Mutations in a minibinder against a Kaistia DUF2171 protein

The target was the DUF2171 domain-containing protein from Kaistia.

Target sequence: MINSNMILSRMQVLDSRGNRVGFVDRVLPDNEIKLTRRDSPDGLHHYIPLDWVSEVDSAVRLSKCCAEIFRDRV

Starting minibinder sequence: GPPPLSAAAFRRELRRLQRRAVREVARQRAARRGPGAVSPAFLAAIRRRFRLLMRRYRGIFTPEEERKIERRLFDQFLDD

Predicted complex (target, then binder):
């Protein structure tokens, strides 16, 4: 069980293949992680569901790959 | 009329609005130093355009989805 308290501002976020997809801006009340605009493919913040987090250590590690993360989502 | 209303079409229009807004916010912050650099009139205009967009696509999203979309729009400007 991932405790959202472990997810801190400016941590790296890595996809399932270990590629960096961004950095944490903050965890939102609706259980998503807001990424900073750094490394954003379109200059906007992107939002990652907490359900996708597989592990948190020095980085936030996701169970999804980059293509799934940046798929057209609202 | 019978516009091409879809979630994908909405997302494309919303992204265009967001990118324009982010560029203008960045320009205003570069021109004026400090935390109050962004014009309130500009922010009000963005809110108006967003509300018109949401009205045009009324019925495409559930009320819960609409609230989330609105939260995300304003959250785009909280980074700094």
């Amino acid at each position: 069980m991932i405790n959202s308290n472990m997810i801190l501002s400016r941590m790296q976020v890595l996809d399932s293949r270990g590629n960096r997809v961004g950095f944490v801006d903050r965890v939102l009340p609706d259980n998503e992680i807001k990424l900073t605009r750094r490394d954003s493919p379109d200059g906007l913040h992107h939002y990652i569901p907490l359900d996708w987090v597989s592990e948190v250590d020095s980085a936030v590690r996701l169970s999804k790959c980059c293509a799934e993360i940046f798929r057209d989502r609202v | 009329g019978p516009p091409p209303l879809s979630a994908a079409a909405f997302r494309r229009e919303l992204r265009r609005l967001q990118r324009r807004a982010v560029r203008e916010v960045a320009r205003q912050r570069a021109a004026r130093r400090g935390p109050g650099a962004v014009s309130p009139a500009f922010l009000a205009a963005i809110r108006r355009r967003f509300r018109l967009l949401m009205r045009r696509y009324r019925g495409i999203f559930t009320p819960e989805e609409e609230r989330k979309i609105e939260r995300r729009l304003f959250d785009q400007f909280l980074d700094d």

All structures were computed, and every outcome is a prediction drawn from a modeled interface, not a measurement.

Design 1. Q76N, in binder helix 3, underperformed the starting sequence in silico. Q76 had rested against target L44 and H45 and hydrogen-bonded to the H45 backbone, while its own backbone bonded to target R37. The mutant could not be placed reliably on the target. Asparagine keeps the amide but is one carbon shorter, so reach probably mattered. The starting sequence remained the incumbent.

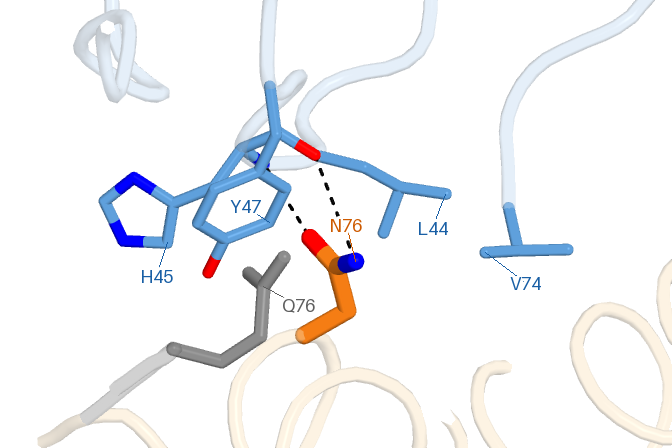
Q76N near target L44, H45, Y47 and V74, with the old side chain in gray, the new one in orange and target residues in blue. Here and below, any dashes link polar atoms that lie close in one sampled model; the text goes by what most predictions agree on, which may be fewer bonds.

Design 2. With R11A in helix 1, the binder outperformed the incumbent in silico. The arginine had lain against target D72, R73 and V74, and alanine kept the D72 and R73 contacts. Binder F10 now reached target V74, R12 met target D72, and K68 paired with target D30, although binder D75 lost contacts with target R26 and K34. A small side chain may have let the helix settle against this loop. R11A was carried forward.

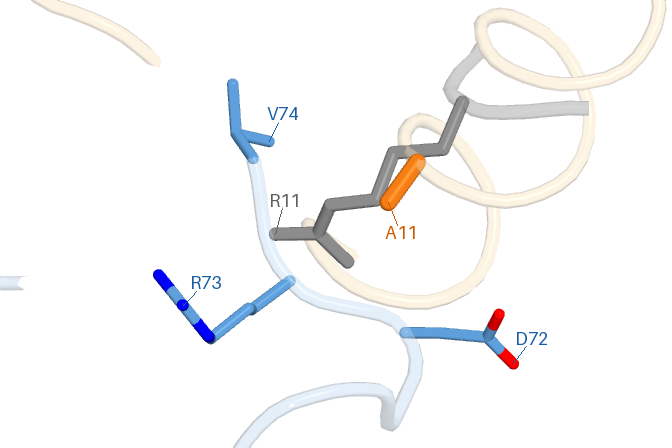
R11A beside target D72, R73 and V74.

Design 3. V22Q in helix 1 and D79Q in the binder's tail together matched the incumbent in silico. Q22 made fuller contact with target L44 than valine had. Q79 no longer engaged the target, giving up both a salt bridge to target K34 and an unfavorable approach to the like-charged target D25. Salt bridges elsewhere also shifted, and the gains and losses may have canceled. Neither mutation was kept.

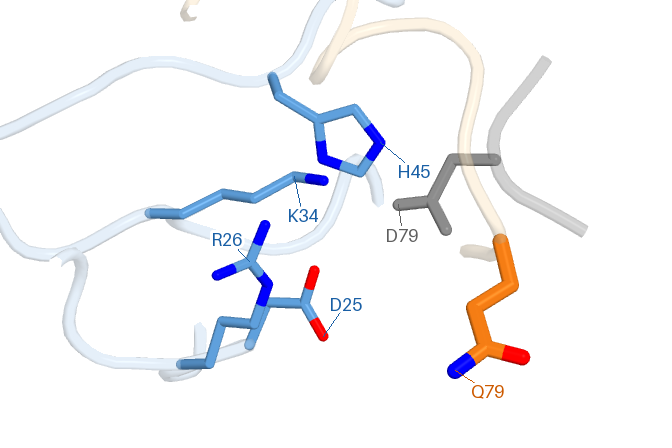
D79Q with target D25, R26, K34 and H45.

Design 4. The combination of R15W in helix 1 and F61I in a binder loop underperformed in silico. R15 had formed salt bridges with target D42 and D72 and touched L44. Tryptophan lay against D42 and hydrogen-bonded to it, but could not supply the positive charge. I61 lost the phenylalanine's contact with target V74, and binder A11 and R12 also lost contacts. Either mutation could have been responsible, and both were dropped.

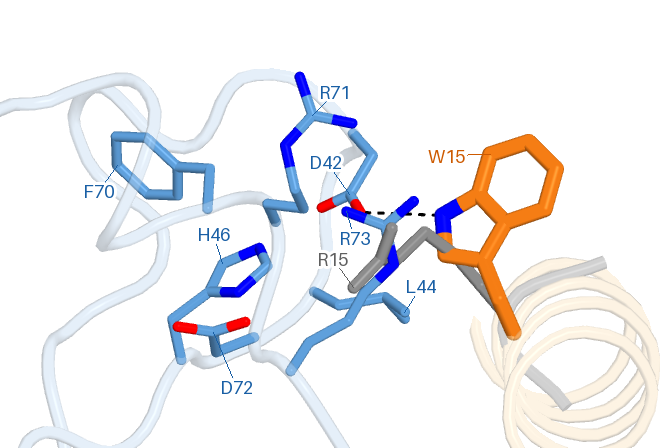
R15W among target residues including D42, L44, D72 and R73.

Design 5. R19K, in helix 1, performed on a par with the incumbent in silico. Lysine preserved the arginine's contact with target L44 and also touched D42. Both side chains are long and positive, and neither formed a salt bridge here, which may explain why they were interchangeable. R19 was retained.

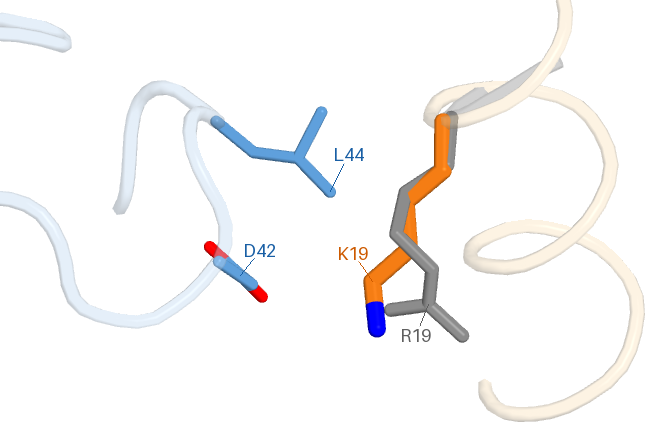
R19K next to target D42 and L44.

Design 6. The helix 1 charge reversal R12D underperformed in silico. R12 had lain along target D72 and formed a salt bridge with it, whereas the mutant yielded no dependable model of the complex. Replacing that pairing with two neighboring acids was the likely cause. The incumbent stood.

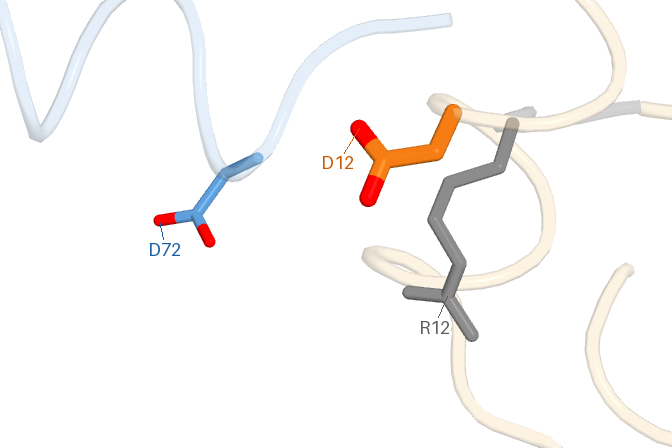
R12D and target D72.

Design 7. R72A, in helix 3, underperformed in silico by a wide margin. Binder R72 had formed salt bridges with target D30 and E32 while leaning on the ring of target Y47. With alanine, the binder's position became uncertain. A methyl group offers neither the charge nor the reach for these interactions, suggesting that the arginine was an anchor. The mutation was discarded.

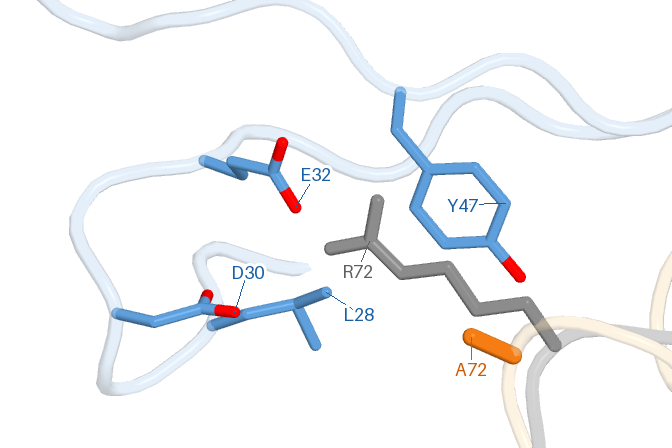
R72A with target L28, D30, E32 and Y47.

Design 8. Introducing F10D into helix 1 made the binder underperform severely in silico. The phenylalanine ring had covered target V74, and no credible bound arrangement emerged without it. A short, charged side chain is a poor partner for valine, and it may also have disturbed the packing of the binder's own helices. F10 stayed.

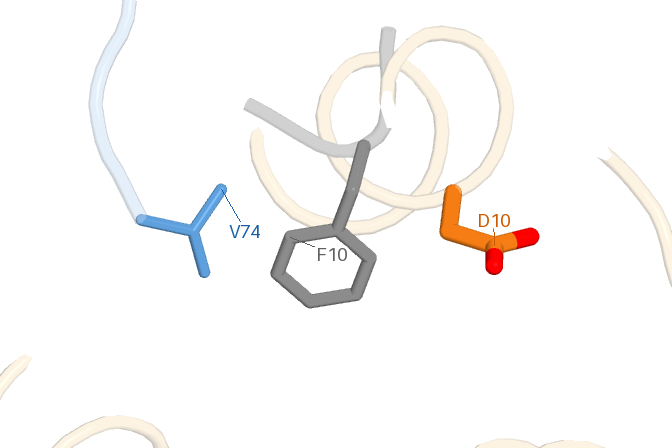
F10D near target V74.

Design 9. E65K and I69L, both in helix 3, jointly outperformed the incumbent in silico. E65 had made no lasting contact with the target, but K65 lay against target V74 and hydrogen-bonded to its backbone. L69 preserved the isoleucine's nonpolar contact with the same valine. The lysine's new interactions offered a plausible explanation, although a better fit of leucine could not be excluded. Both mutations were adopted.

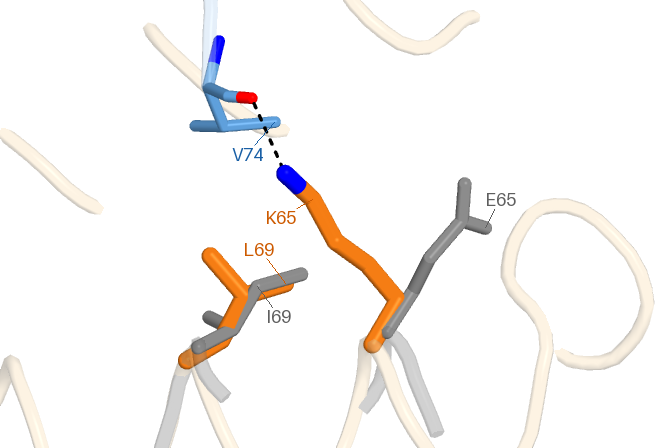
I69L and E65K around target V74.

Design 10. A design carrying R19Q in helix 1 and E64A in helix 3 outperformed the incumbent in silico. Glutamine maintained the contact with target L44 and added a hydrogen bond to the backbone of target D42, a role well suited to an amide. Position 64 stayed clear of the target as either residue. The visible gain was thus at position 19, but an indirect effect of the helix-favoring alanine remained possible. The pair was carried forward.

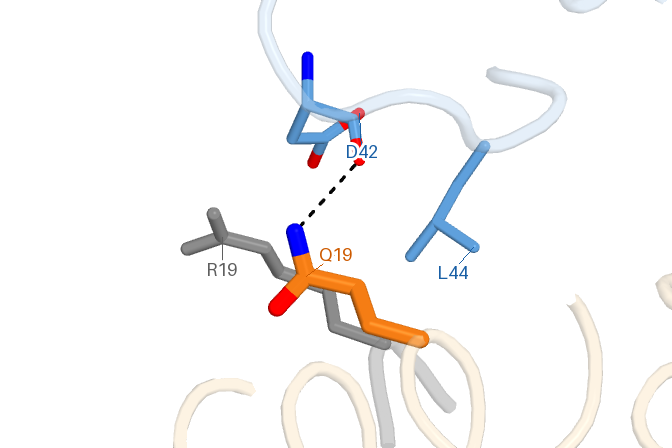
R19Q beside target D42 and L44.

Design 11. Together, A11K and R12Q in helix 1 greatly underperformed the incumbent in silico. K11 touched target D72 and V74 in place of the alanine's D72 and R73, while Q12 lost all of the arginine's contact with target D72, including the salt bridge. New salt bridges from binder R15 and D75 did not compensate. The result agreed with the earlier preferences for a small residue at 11 and arginine at 12, without separating them. Both mutations were rejected.

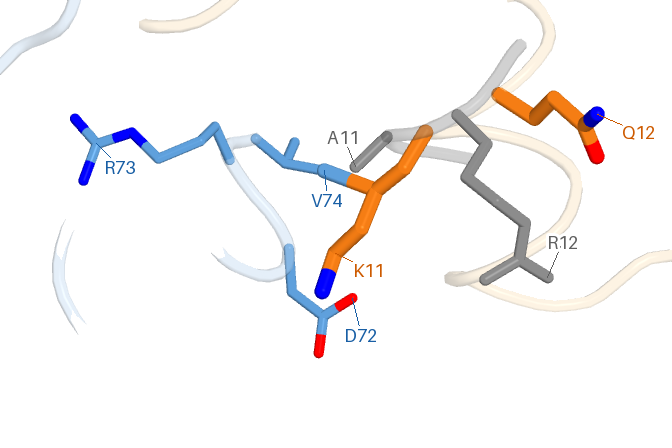
A11K and R12Q with target D72, R73 and V74.

Design 12. F77V, in helix 3, outperformed the incumbent in silico. F77 had no persistent target contact, and valine only grazed target R37. The larger changes lay elsewhere: binder V22 met target R37 and binder D75 gained salt bridges to target R26 and K34, while binder K65 stopped resting against target V74. Removing the bulky ring may have allowed the helices to reseat, an indirect benefit. V77 joined the incumbent.

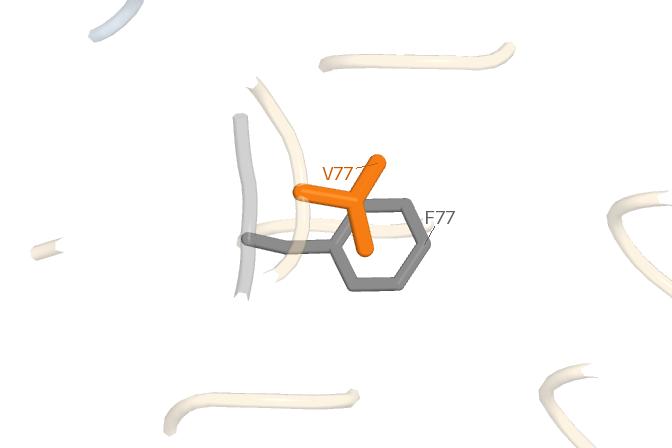
F77V, with no target residue close enough to be drawn.

Design 13. The tail mutation D79N outperformed the incumbent in silico. D79 had formed salt bridges with target R26 and K34 but also sat near the acidic target D25. Asparagine gave up the charge and held target K34 and H45 through its own backbone. The backbone of binder Q76 gained a hydrogen bond to target Y47, and binder D80 paired with target R37. Relief of repulsion may have contributed, but the equally neutral glutamine had brought no gain alongside V22Q, so side-chain length or context may also have mattered. D79N was kept.

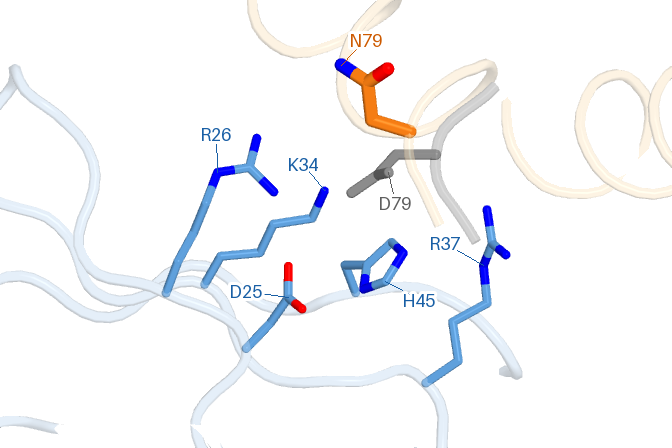
D79N among target D25, R26, K34, R37 and H45.

Design 14. L14N, in helix 1, neither outperformed nor underperformed the incumbent in silico. Leucine had only brushed target V74, and asparagine made no sustained contact. Binder R15 regained contact with target L44, as did K65 with target V74. Position 14 appeared to contribute little directly, and the leucine was left in place.

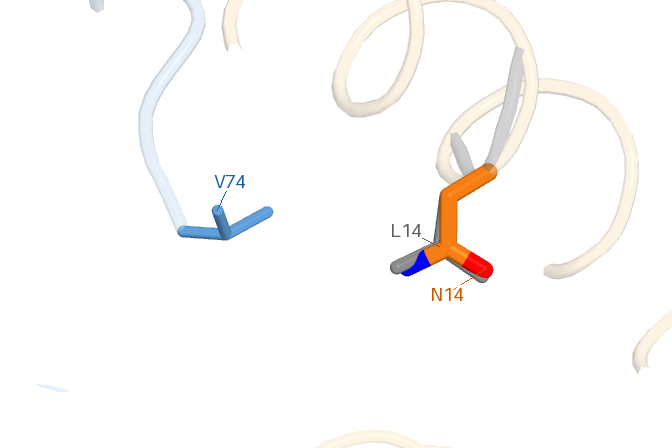
L14N near target V74.

Design 15. K68I combined with Q76S, both in helix 3, underperformed in silico. Isoleucine touched target D30 but forfeited the lysine's salt bridges to D30 and E32. Serine lay against target Y47 and kept the backbone hydrogen bond to it, but lost the glutamine's contacts with target R37, L44 and H45. Binder Q19 also lost its bond to target D42. Lost charge and shorter reach were both plausible causes, and neither mutation was retained.

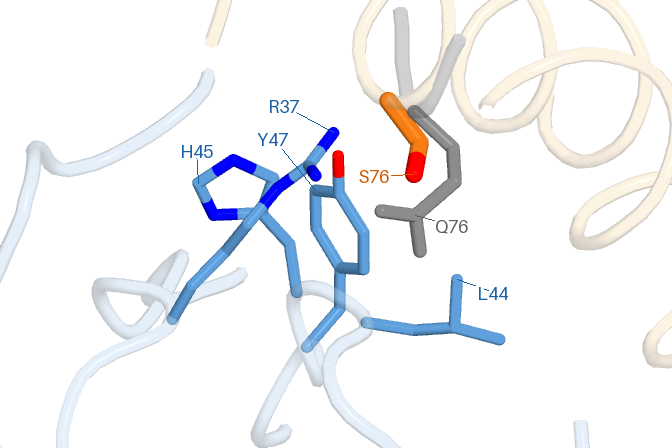
Q76S with target R37, L44, H45 and Y47.

Design 16. On its own, the loop mutation F61I underperformed the incumbent sharply in silico. Isoleucine still touched target V74, as phenylalanine had, so the local contacts did not explain the drop. Farther away, binder R12 lost its hold on target D72 and binder V22 separated from target R37. The aromatic ring may have helped position helix 1, which would also fit the losses in design 4. F61 was retained.

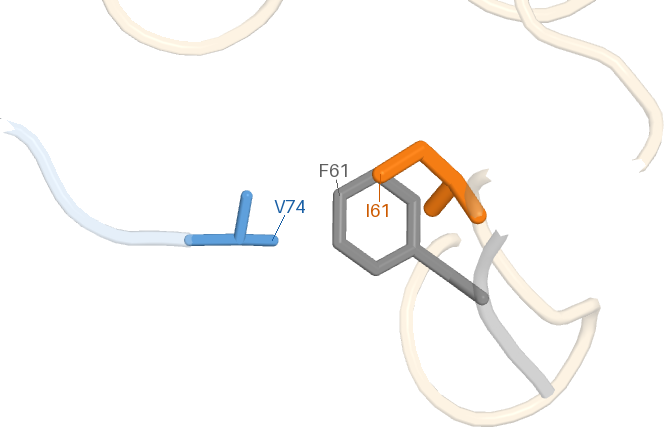
F61I beside target V74.

The best design overall was design 13, which carried R11A, R19Q, E64A, E65K, I69L, F77V and D79N. It far outperformed the starting sequence in silico, and its interface was predicted with confidence.

Final minibinder sequence: GPPPLSAAAFARELRRLQQRAVREVARQRAARRGPGAVSPAFLAAIRRRFRLLMRRYRGIFTPAKERKLERRLFDQVLND

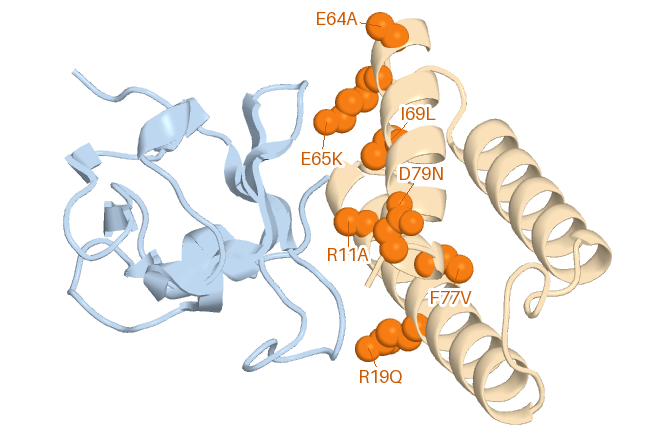
The whole final complex, with the target in pale blue, the binder in pale orange and side chains that differ from the start as orange spheres.

The predictions favored a binder that met the target's acidic residues with long, positive side chains. Binder R72 at target D30, E32 and Y47 and binder R12 at target D72 had the clearest support. K68 and R15 served the same patches, though each was mutated only alongside another position. Around target V74, the models favored aromatic residues at binder 10 and 61, an aliphatic residue at 69 and, as part of a paired change, lysine at 65.

At target L44 and H45, the preferred partner was glutamine at binder 76, with Q19 bonding to the nearby target D42 backbone. Binder D75 and D80 complemented basic target R26, K34 and R37, while neutral asparagine suited binder 79, close to target D25. Alanine at binder 11 and valine at 77 were preferred over their bulkier predecessors. The predictions argued against acids at binder 10 or 12, shortening the side chains at 72 or 76, and replacing the ring at 61 with isoleucine, even where its direct contact survived.